The target is a secreted protein from Cyanophyceae (cyanobacteria); the sequence shown may be only one domain of it. The binder is a nanobody, and both chains are numbered sequentially from their first residue.

Target sequence: MKLTNSVLAIALLSASFSVSLTARADTVNARCSVYPKGEDRASWNGSCTFSQRQGSVEIQLQNGKRYDLRPVGNRPNQYRDQNGRSAYREMDGDRQIYRLARESVYVTFDAPEENSGSPENSGGTQPSAGTPVSRLQDLVGARAGQAENAVKQRGYQFVKSSSEGNSVYSYWLEKRTNYCVTIRTEQGRYQSIVYAGGPFDCQN

Starting nanobody: DVQLVESGGGLVQPGGSLRLSCAASESTFSSDVMAWYRQGPGEQRELVAVISSLGSARYADSVKGRFTISRDNAKNMVYLLMSNLRPEDTAVYYCNRLGWDPWGQGTQVTVSS

Here is the predicted structure of the unmutated complex.
């Protein structure tokens, strides 16, 4: 009489491995900084990946955020984001600056990538931004509607969400630690579950 | 008037090596990020390696450990040393200022046994 619930858990695990892994990971590692419009301080600094395919640009931040930029016709350095909003690229020496609707993303290739094994979030308060949440990693690839109860049952409290293009970001407090967690959902499935690296996105 | 000329391609057996060269006609080349791209049969042109103006190099995962990008700013040259070549490395290779126009004609690399 209690056997039907265990079958659903197995189905969630099989879906996770078939979906999201390294589909075409011809990306290069870079360093990224994000500046919200009107602010002179970065809201995020860290490792990112950069790819360019037939003019389209993809930037994946280690904190789980992704930017997809499609070129505008044959106009160099003009793009549309996933919401159709205008964006453009500037070059400043070795820096590529992507000026988007709500923020600018700086991409640089100056630092050696192999010595970045330990992210630089000092202070000992919480895991570095982009660190996978190990207690939730089995839910990567799962349907968000099915996985949400498991996240809550494992001690995470929903705070808020926001939509950006085809991505939905939800922010959760890990009750045990009070650390902030970012879950990125695309096409109804969890794509990334990482620590945010600070309390910013979990504030009211 | 701005020209990028790739050379050094050819037919090579799996496991072999080639050194590609890129000559740029403009002196501002030395202050720019430069890159190599490749376009396989029926595929879109994709970024493979990047080098900063100061020589810091980054590589796509598919070529990391096998390819080495370098530059000689005095000669306005960029190089791609390709080692341990595989059939999937078969493509036309282009150098470029990280996706800015113009593009050269590229140089064909064919890896076949």

All structures here, and all effects on binding, are computed from models; none has been tested by experiment.

## Mutant 1: Ser31Tyr/Val50Thr

Problem. In the binder's CDR1, Ser31 lies at the margin of the interface, only just reaching the target's Gly93. In CDR2, Val50 rests against the target's Phe109. The mutant puts a large aromatic residue at 31 and exchanges the greasy valine for the similarly sized but polar threonine. Does the starting design gain or lose?

Solution. The mutant is predicted to bind far worse, so the starting design remains the running best. The model offers no trustworthy placement of the mutant on the target, so new contacts cannot be read. One plausible factor is that threonine is a less suitable neighbor than valine for the hydrophobic Phe109, but the two substitutions are not separated.

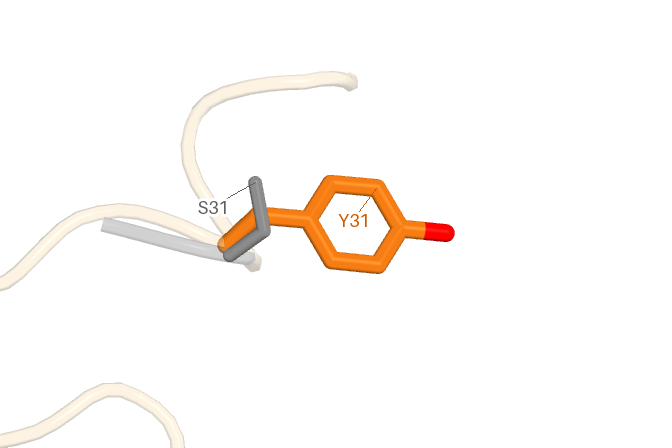
Ser31Tyr laid onto the earlier design's pose, with the old side chain gray, the new one orange and target residues blue; no target residue is close enough to be drawn. These views use one predicted model apiece and draw its polar contacts as dashes; some don't hold up in repeat predictions, and the text doesn't count them.

## Mutant 2: Ser56Asp/Leu98Phe

Problem. The binder's Ser56, in CDR2, hydrogen-bonds through its side chain to the backbone of the target's Phe109 and lies against Asp110. Leu98, in CDR3, sits among the target's Phe50, Gln96 and Phe109, while its own backbone hydrogen-bonds to Gln52 and Arg89. What happens when 56 becomes acidic and 98 becomes aromatic?

Solution. Predicted binding is far weaker, and the running best is unchanged. Again the modelled complex is too uncertain to show what either new residue touches. A negative charge at 56 would face the target's own negative Asp110, which may well contribute. The part played by Phe98 stays open.

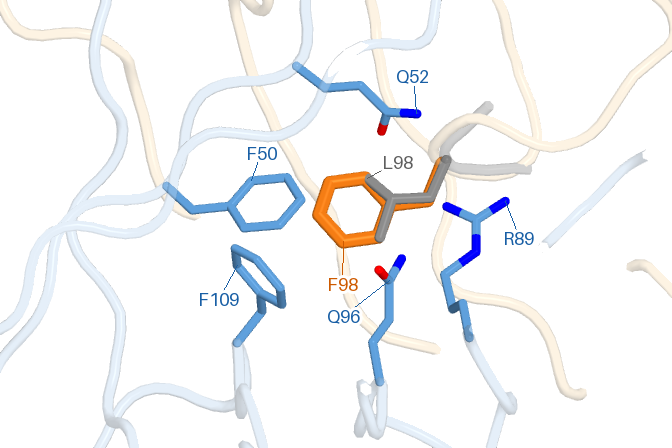
Leu98Phe, with the target's Phe50, Gln52, Arg89, Gln96 and Phe109.

## Mutant 3: Arg58Lys/Gly99Lys

Problem. Arg58, in CDR2, hydrogen-bonds through its side chain to the backbones of the target's Asn29 and Ala111 and packs against Asn29 and Phe109. Gly99, in CDR3, makes only slight contact with Gln52 and Arg89. Both become lysine. Position 58 keeps its positive charge; position 99 acquires one. Is this tolerated?

Solution. The pair is expected to hurt badly, and the running best stands. No reliable binding pose emerges. Lysine at 99 would bring a positive charge close to the target's Arg89, a likely source of repulsion. Whether lysine at 58 also does harm cannot be told from this mutant.

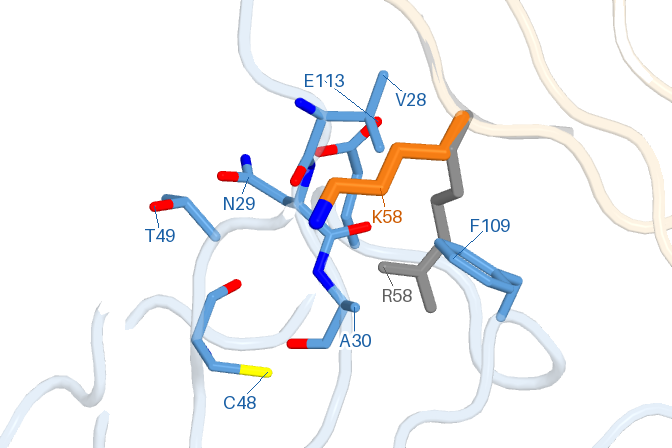
Arg58Lys laid onto the earlier design's pose, with the target's Val28, Asn29, Ala30, Cys48, Thr49, Phe109 and Glu113.

## Mutant 4: Leu54Gly/Trp100Phe

Problem. Leu54, in CDR2, grazes the target's Asp94 and does little else. Trp100, in CDR3, packs on Asn77, Arg89 and Met91. The mutant removes the side chain at 54 and replaces one aromatic residue with a smaller one at 100. Which way does binding move?

Solution. This mutant is predicted to bind better and becomes the running best, so Gly54 and Phe100 are carried forward. Phe100 still packs on the same three target residues, and Gly54 still only grazes Asp94. Nearby, the binder's Leu98 now also packs on Met91. That small gain fits the result but hardly accounts for it, and the substitutions cannot be credited separately.

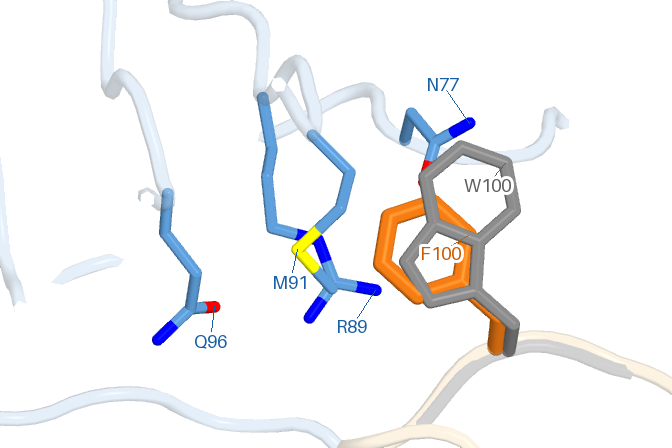
Trp100Phe, with the target's Asn77, Arg89, Met91 and Gln96.

## Mutant 5: Val33Thr/Arg58Asp

Problem. Val33, in CDR1, packs on the target's Asp94. In the running best, Arg58 packs on Val28, Phe109 and Glu113, and its side chain hydrogen-bonds to the backbone of Ala111. What follows from a polar residue at 33 and a reversed charge at 58?

Solution. Predicted binding drops by a large margin, and the running best is kept. The model cannot place this mutant with confidence. An aspartate at 58 would put negative charge near the target's negative Glu113, where arginine had offered a positive one; that is a reasonable suspect, though Thr33 may share the blame.

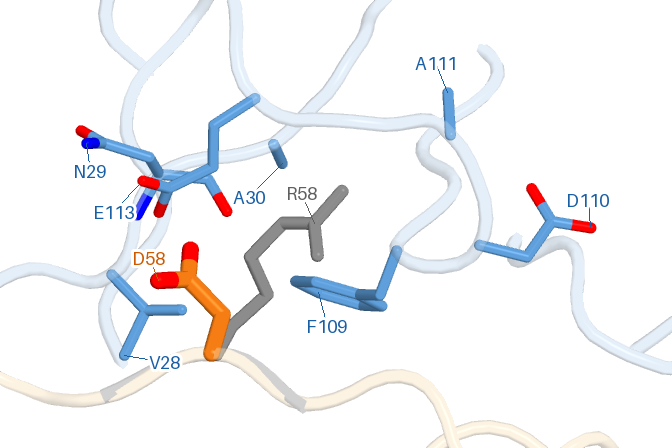
Arg58Asp laid onto the earlier design's pose, with the target's Val28, Asn29, Ala30, Phe109, Asp110, Ala111 and Glu113.

## Mutant 6: Ser53Asn/Arg58Lys

Problem. Ser53, in CDR2, hydrogen-bonds to the target's Asp94 through both its backbone and its side chain. Asparagine is also polar, but larger. Arg58 has the contacts described for the previous mutant, and lysine would preserve its charge. Are these two conservative changes harmless?

Solution. They are not: the mutant is predicted to bind far worse, and neither substitution is kept. With no dependable pose, the contacts do not explain why. Lysine has now appeared at 58 in two poorly ranked pairs, which hints that positive charge alone may not replace arginine, but each time it had a partner.

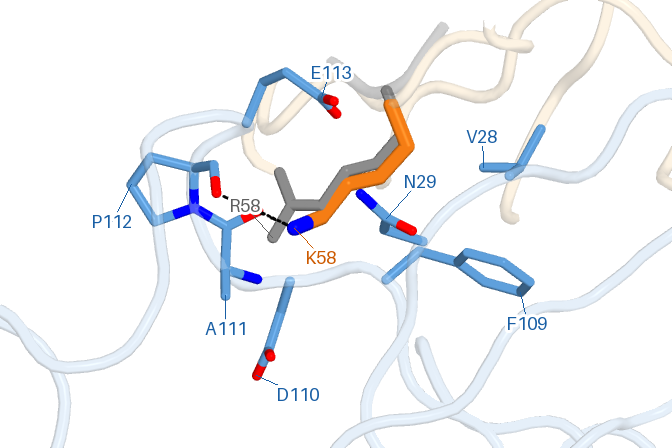
Arg58Lys, with the target's Val28, Asn29, Phe109, Asp110, Ala111, Pro112 and Glu113.

## Mutant 7: Gly54Arg/Tyr59His

Problem. Gly54, carried in the running best, just brushes the target's Asp94. Tyr59, at the end of CDR2, lightly meets Thr27 and Val28. The mutant introduces a long, positively charged side chain at 54 and a smaller ring at 59. Help or harm?

Solution. The pair is expected to help, and Arg54 and His59 join the running best. Arg54 lightly touches both Asp94 and Asp110, and His59 keeps the slight contacts of tyrosine. The backbone of the binder's Asp61 now pairs with that of Thr27, while Arg58 loses its bond to Ala111. A positive charge near two acidic residues is a likely benefit, though His59 may contribute too.

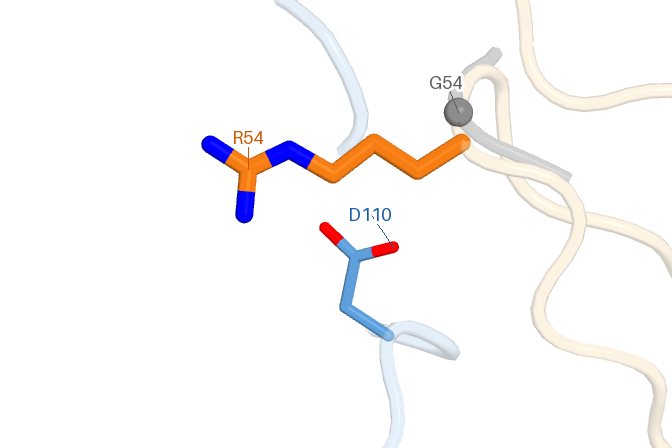
Gly54Arg, with the target's Asp110.

## Mutant 8: His59Tyr/Phe100Pro

Problem. One substitution returns 59 to the tyrosine of the starting design. The other replaces Phe100, which packs on the target's Asn77, Arg89 and Met91, with proline, a smaller residue without an aromatic ring. What becomes of the running best?

Solution. Predicted binding is far weaker, and the running best keeps His59 and Phe100. Pro100 leaves all three of its predecessor's partners and packs on Pro76 instead. Leu98 picks up Phe50, but Asp61 loses its backbone bonds to Asp26 and Thr27. The loss of the aromatic surface at 100 probably matters, with the return to Tyr59 as a possible second cause.

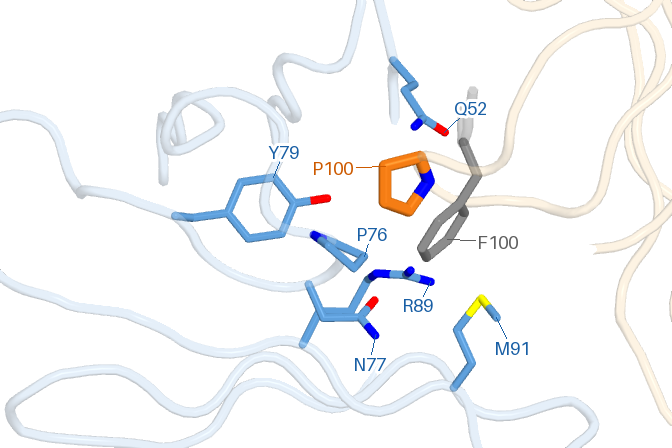
Phe100Pro, with the target's Gln52, Pro76, Asn77, Tyr79, Arg89 and Met91.

## Mutant 9: Ser52Ala/Leu98Phe

Problem. Ser52, in CDR2, hydrogen-bonds to the target's Asp110 and packs on it. Leu98 packs on Met91, Gln96 and Phe109, with backbone hydrogen bonds to Gln52 and Arg89. Alanine removes the hydroxyl at 52; phenylalanine enlarges the hydrophobic group at 98. Does the extra bulk compensate?

Solution. It does not appear to. The mutant is predicted to bind far worse, and the running best is untouched. Ala52 merely skims Asp94 and Asp110. Phe98 packs on Phe50, Gln96 and Phe109, but loses Met91 and the bond to Gln52. The missing polar contact with Asp110 is one likely cost, and the changed contacts at 98 may be another.

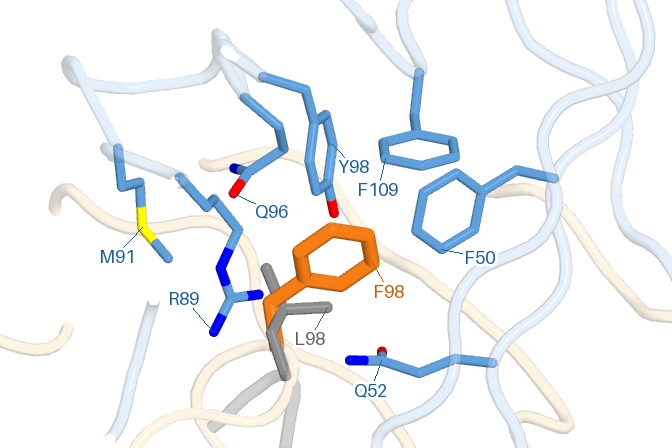
Leu98Phe, with the target's Phe50, Gln52, Arg89, Met91, Gln96, Tyr98 and Phe109.

## Mutant 10: Asp32Phe/Arg58Leu

Problem. Asp32, in CDR1, has slight contact with the target's Asp94. Arg58 now hydrogen-bonds to the backbone of Asn29 and packs on Phe109. Both charged residues become hydrophobic. Can greasy contact replace charge here?

Solution. The mutant is expected to hurt severely, so the running best does not change. New packing does form: Phe32 on Met91, and Leu58 on Phe109 and Pro112. But the whole pose shifts, Glu46 no longer packs on Arg53, and Ser56 loses its bond to Phe109. Leucine cannot supply arginine's charge or hydrogen bond, which probably counts against it.

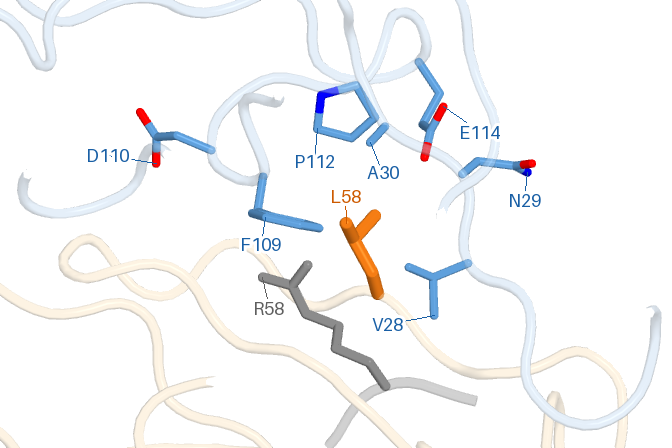
Arg58Leu, with the target's Val28, Asn29, Ala30, Phe109, Asp110, Pro112 and Glu114.

## Mutant 11: Ser31Arg/His59Tyr

Problem. Ser31 now lightly touches the target's Asp94, and arginine would bring a positive charge to that acidic neighbor. At 59, tyrosine again replaces histidine beside Thr27 and Val28. Does the added charge pay off?

Solution. The mutant is predicted to bind worse, though the drop is not among the largest, and it is set aside. Arg31 makes only slight contact with Gly93 and Asp94, and Tyr59 touches what histidine did. The pose shifts: Arg58 regains Ala111, but Asp61 and Ser62 lose backbone bonds to Asp26. Those losses may explain the decline; neither substitution can be singled out.

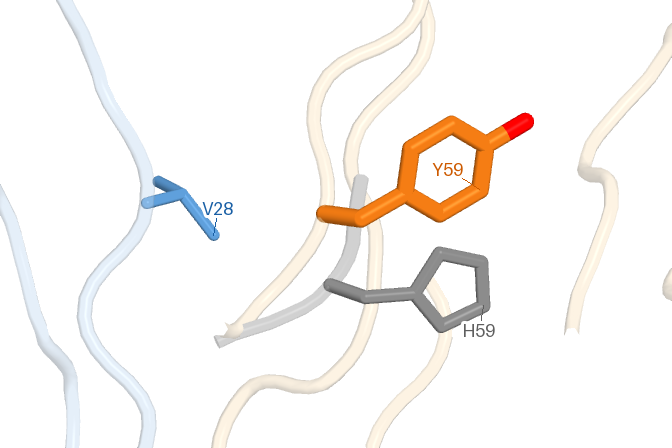
His59Tyr, with the target's Val28.

## Mutant 12: Ser53Ile/Ser56Tyr

Problem. Ser53 hydrogen-bonds to the target's Asp94 through backbone and side chain. Ser56 hydrogen-bonds through its side chain to the backbones of Phe109 and Ala111 and packs on Asp110. Two small polar residues give way to larger ones, one aliphatic and one aromatic. Is the trade worthwhile?

Solution. Predicted binding is stronger, and Ile53 and Tyr56 enter the running best. Ile53 packs on Gly93 and Asp94 while keeping its backbone bond to Asp94. Tyr56 packs on Asp110, Ala111 and Pro112. The pose shifts, letting Arg54 pack on Asp110, Arg58 bond to Ala111 and Lys64 form a salt bridge with Glu113. The larger side chains probably gain by covering more of the target, outweighing the lost hydrogen bonds.

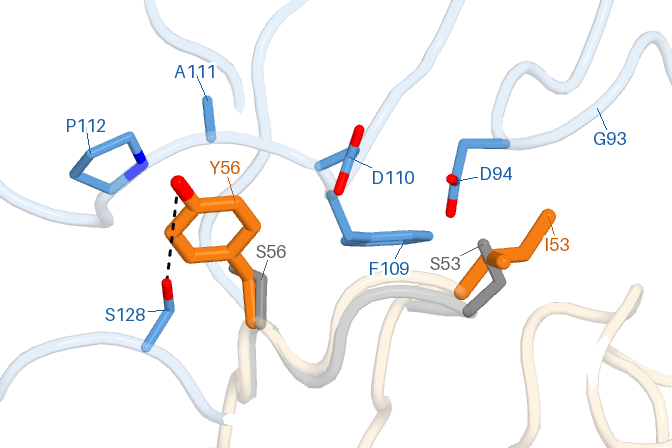
Ser56Tyr and Ser53Ile, with the old binder laid onto the new pose and the target's Gly93, Asp94, Phe109, Asp110, Ala111, Pro112 and Ser128.

## Mutant 13: Val33Tyr/Ser52Asn

Problem. Val33 packs on the target's Asp94; Ser52 bonds to and packs on Asp110. Tyrosine is much larger than valine, and asparagine is larger than serine while still polar. Do they extend the interface usefully?

Solution. They extend it, yet the mutant is predicted to bind far worse, and the running best holds. Tyr33 packs on Met91, Asp94, Arg95 and Phe109 and adds hydrogen bonds to backbone; Asn52 turns from Asp110 to Asp94. In exchange, Ile53 loses its contacts with Gly93 and Asp94. The added bulk may displace Ile53, but the contacts do not fully explain so large a fall.

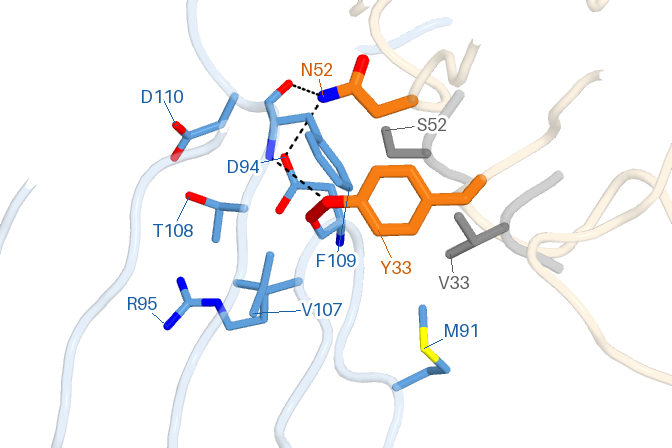
Val33Tyr and Ser52Asn, with the target's Met91, Asp94, Arg95, Val107, Thr108, Phe109 and Asp110.

## Mutant 14: Arg54Gly/Tyr56Ser

Problem. Arg54 now packs on the target's Asp110 and forms a salt bridge with it. Tyr56 packs on Asp110, Ala111 and Pro112. The mutant restores the earlier glycine and serine while leaving Ile53 in place. Were the larger residues needed?

Solution. The reversal is expected to hurt, and Arg54 and Tyr56 are retained. Gly54 only brushes Asp94, Ser56 packs on Asp110 alone, and Ser52 loses its contacts with Asp110. Losing a positive charge beside an acidic residue is a likely reason, along with the lost tyrosine surface; the two effects remain entangled.

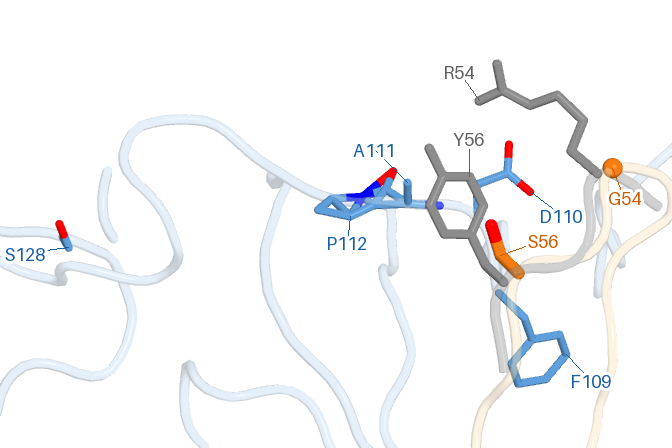
Tyr56Ser and Arg54Gly, with the target's Phe109, Asp110, Ala111, Pro112 and Ser128.

## Mutant 15: Ile53Leu/Gly99Ser

Problem. Ile53 packs on the target's Gly93 and Asp94, with a backbone bond to Asp94. Gly99 barely reaches Gln52 and Arg89. Leucine is an isomer of isoleucine, and serine adds a small polar group. Can such modest changes matter?

Solution. Apparently so: the mutant is predicted to bind worse, and it is not adopted. Leu53 keeps the backbone bond but loses the packing. Ser99 gains a hydrogen bond to Arg89, yet neighboring Phe100 no longer packs on Asn77 or Met91. The lost packing probably outweighs the new bond, although the share due to each substitution is unknown.

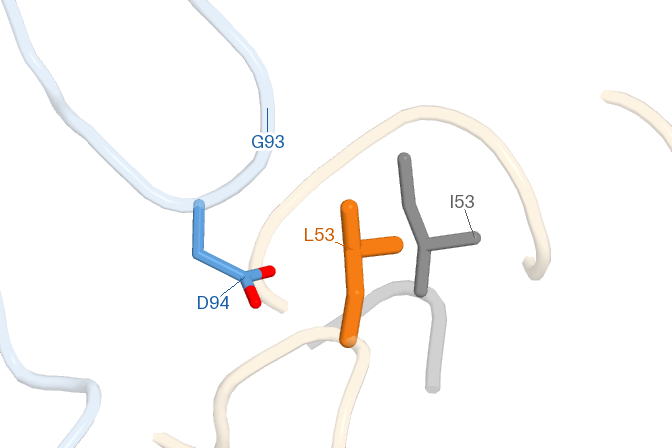
Ile53Leu, with the target's Gly93 and Asp94.

## The final design and its lessons

The overall best is the mutant 12 design, which differs from the start by Ser53Ile, Leu54Arg, Ser56Tyr, Tyr59His and Trp100Phe. It is predicted to bind far better than the starting design.

Final nanobody: DVQLVESGGGLVQPGGSLRLSCAASESTFSSDVMAWYRQGPGEQRELVAVISIRGYARHADSVKGRFTISRDNAKNMVYLLMSNLRPEDTAVYYCNRLGFDPWGQGTQVTVSS

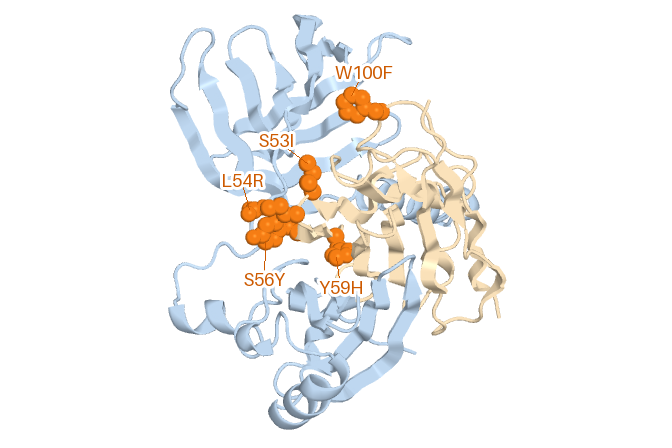
The whole final complex, with the target pale blue, the binder pale orange and the side chains that differ from the start shown as orange spheres.

The predictions favor a binder that meets this target's acidic rim and its hydrophobic patch with different chemistry. At the rim, Arg54 faces Asp110, Lys64 pairs with Glu113, and Ser52 offers a small polar contact to Asp110. Arg58 looks hard to replace: lysine, aspartate and leucine all appear in mutants ranked far worse, though never alone. Ile53 and Tyr56 suit positions where side chains can pack along Gly93 to Pro112.

At the patch, Leu98 lies among Met91, Gln96 and Phe109, and an aromatic residue at 100 covers Asn77, Arg89 and Met91. Phenylalanine is favored there, with proline a poor prospect. Val33 is best left alone, since neither threonine nor tyrosine came with a gain. His59 appears in the better designs, but its own effect is unproven.

What to avoid, on these predictions, is negative charge near Asp110 or Glu113, positive charge near Arg89, and bulk that disturbs neighboring contacts. More contacts do not guarantee a better design, as Tyr33 and Ser99 suggest. Because every mutant carries two substitutions, these are leads for single-substitution tests, not settled rules.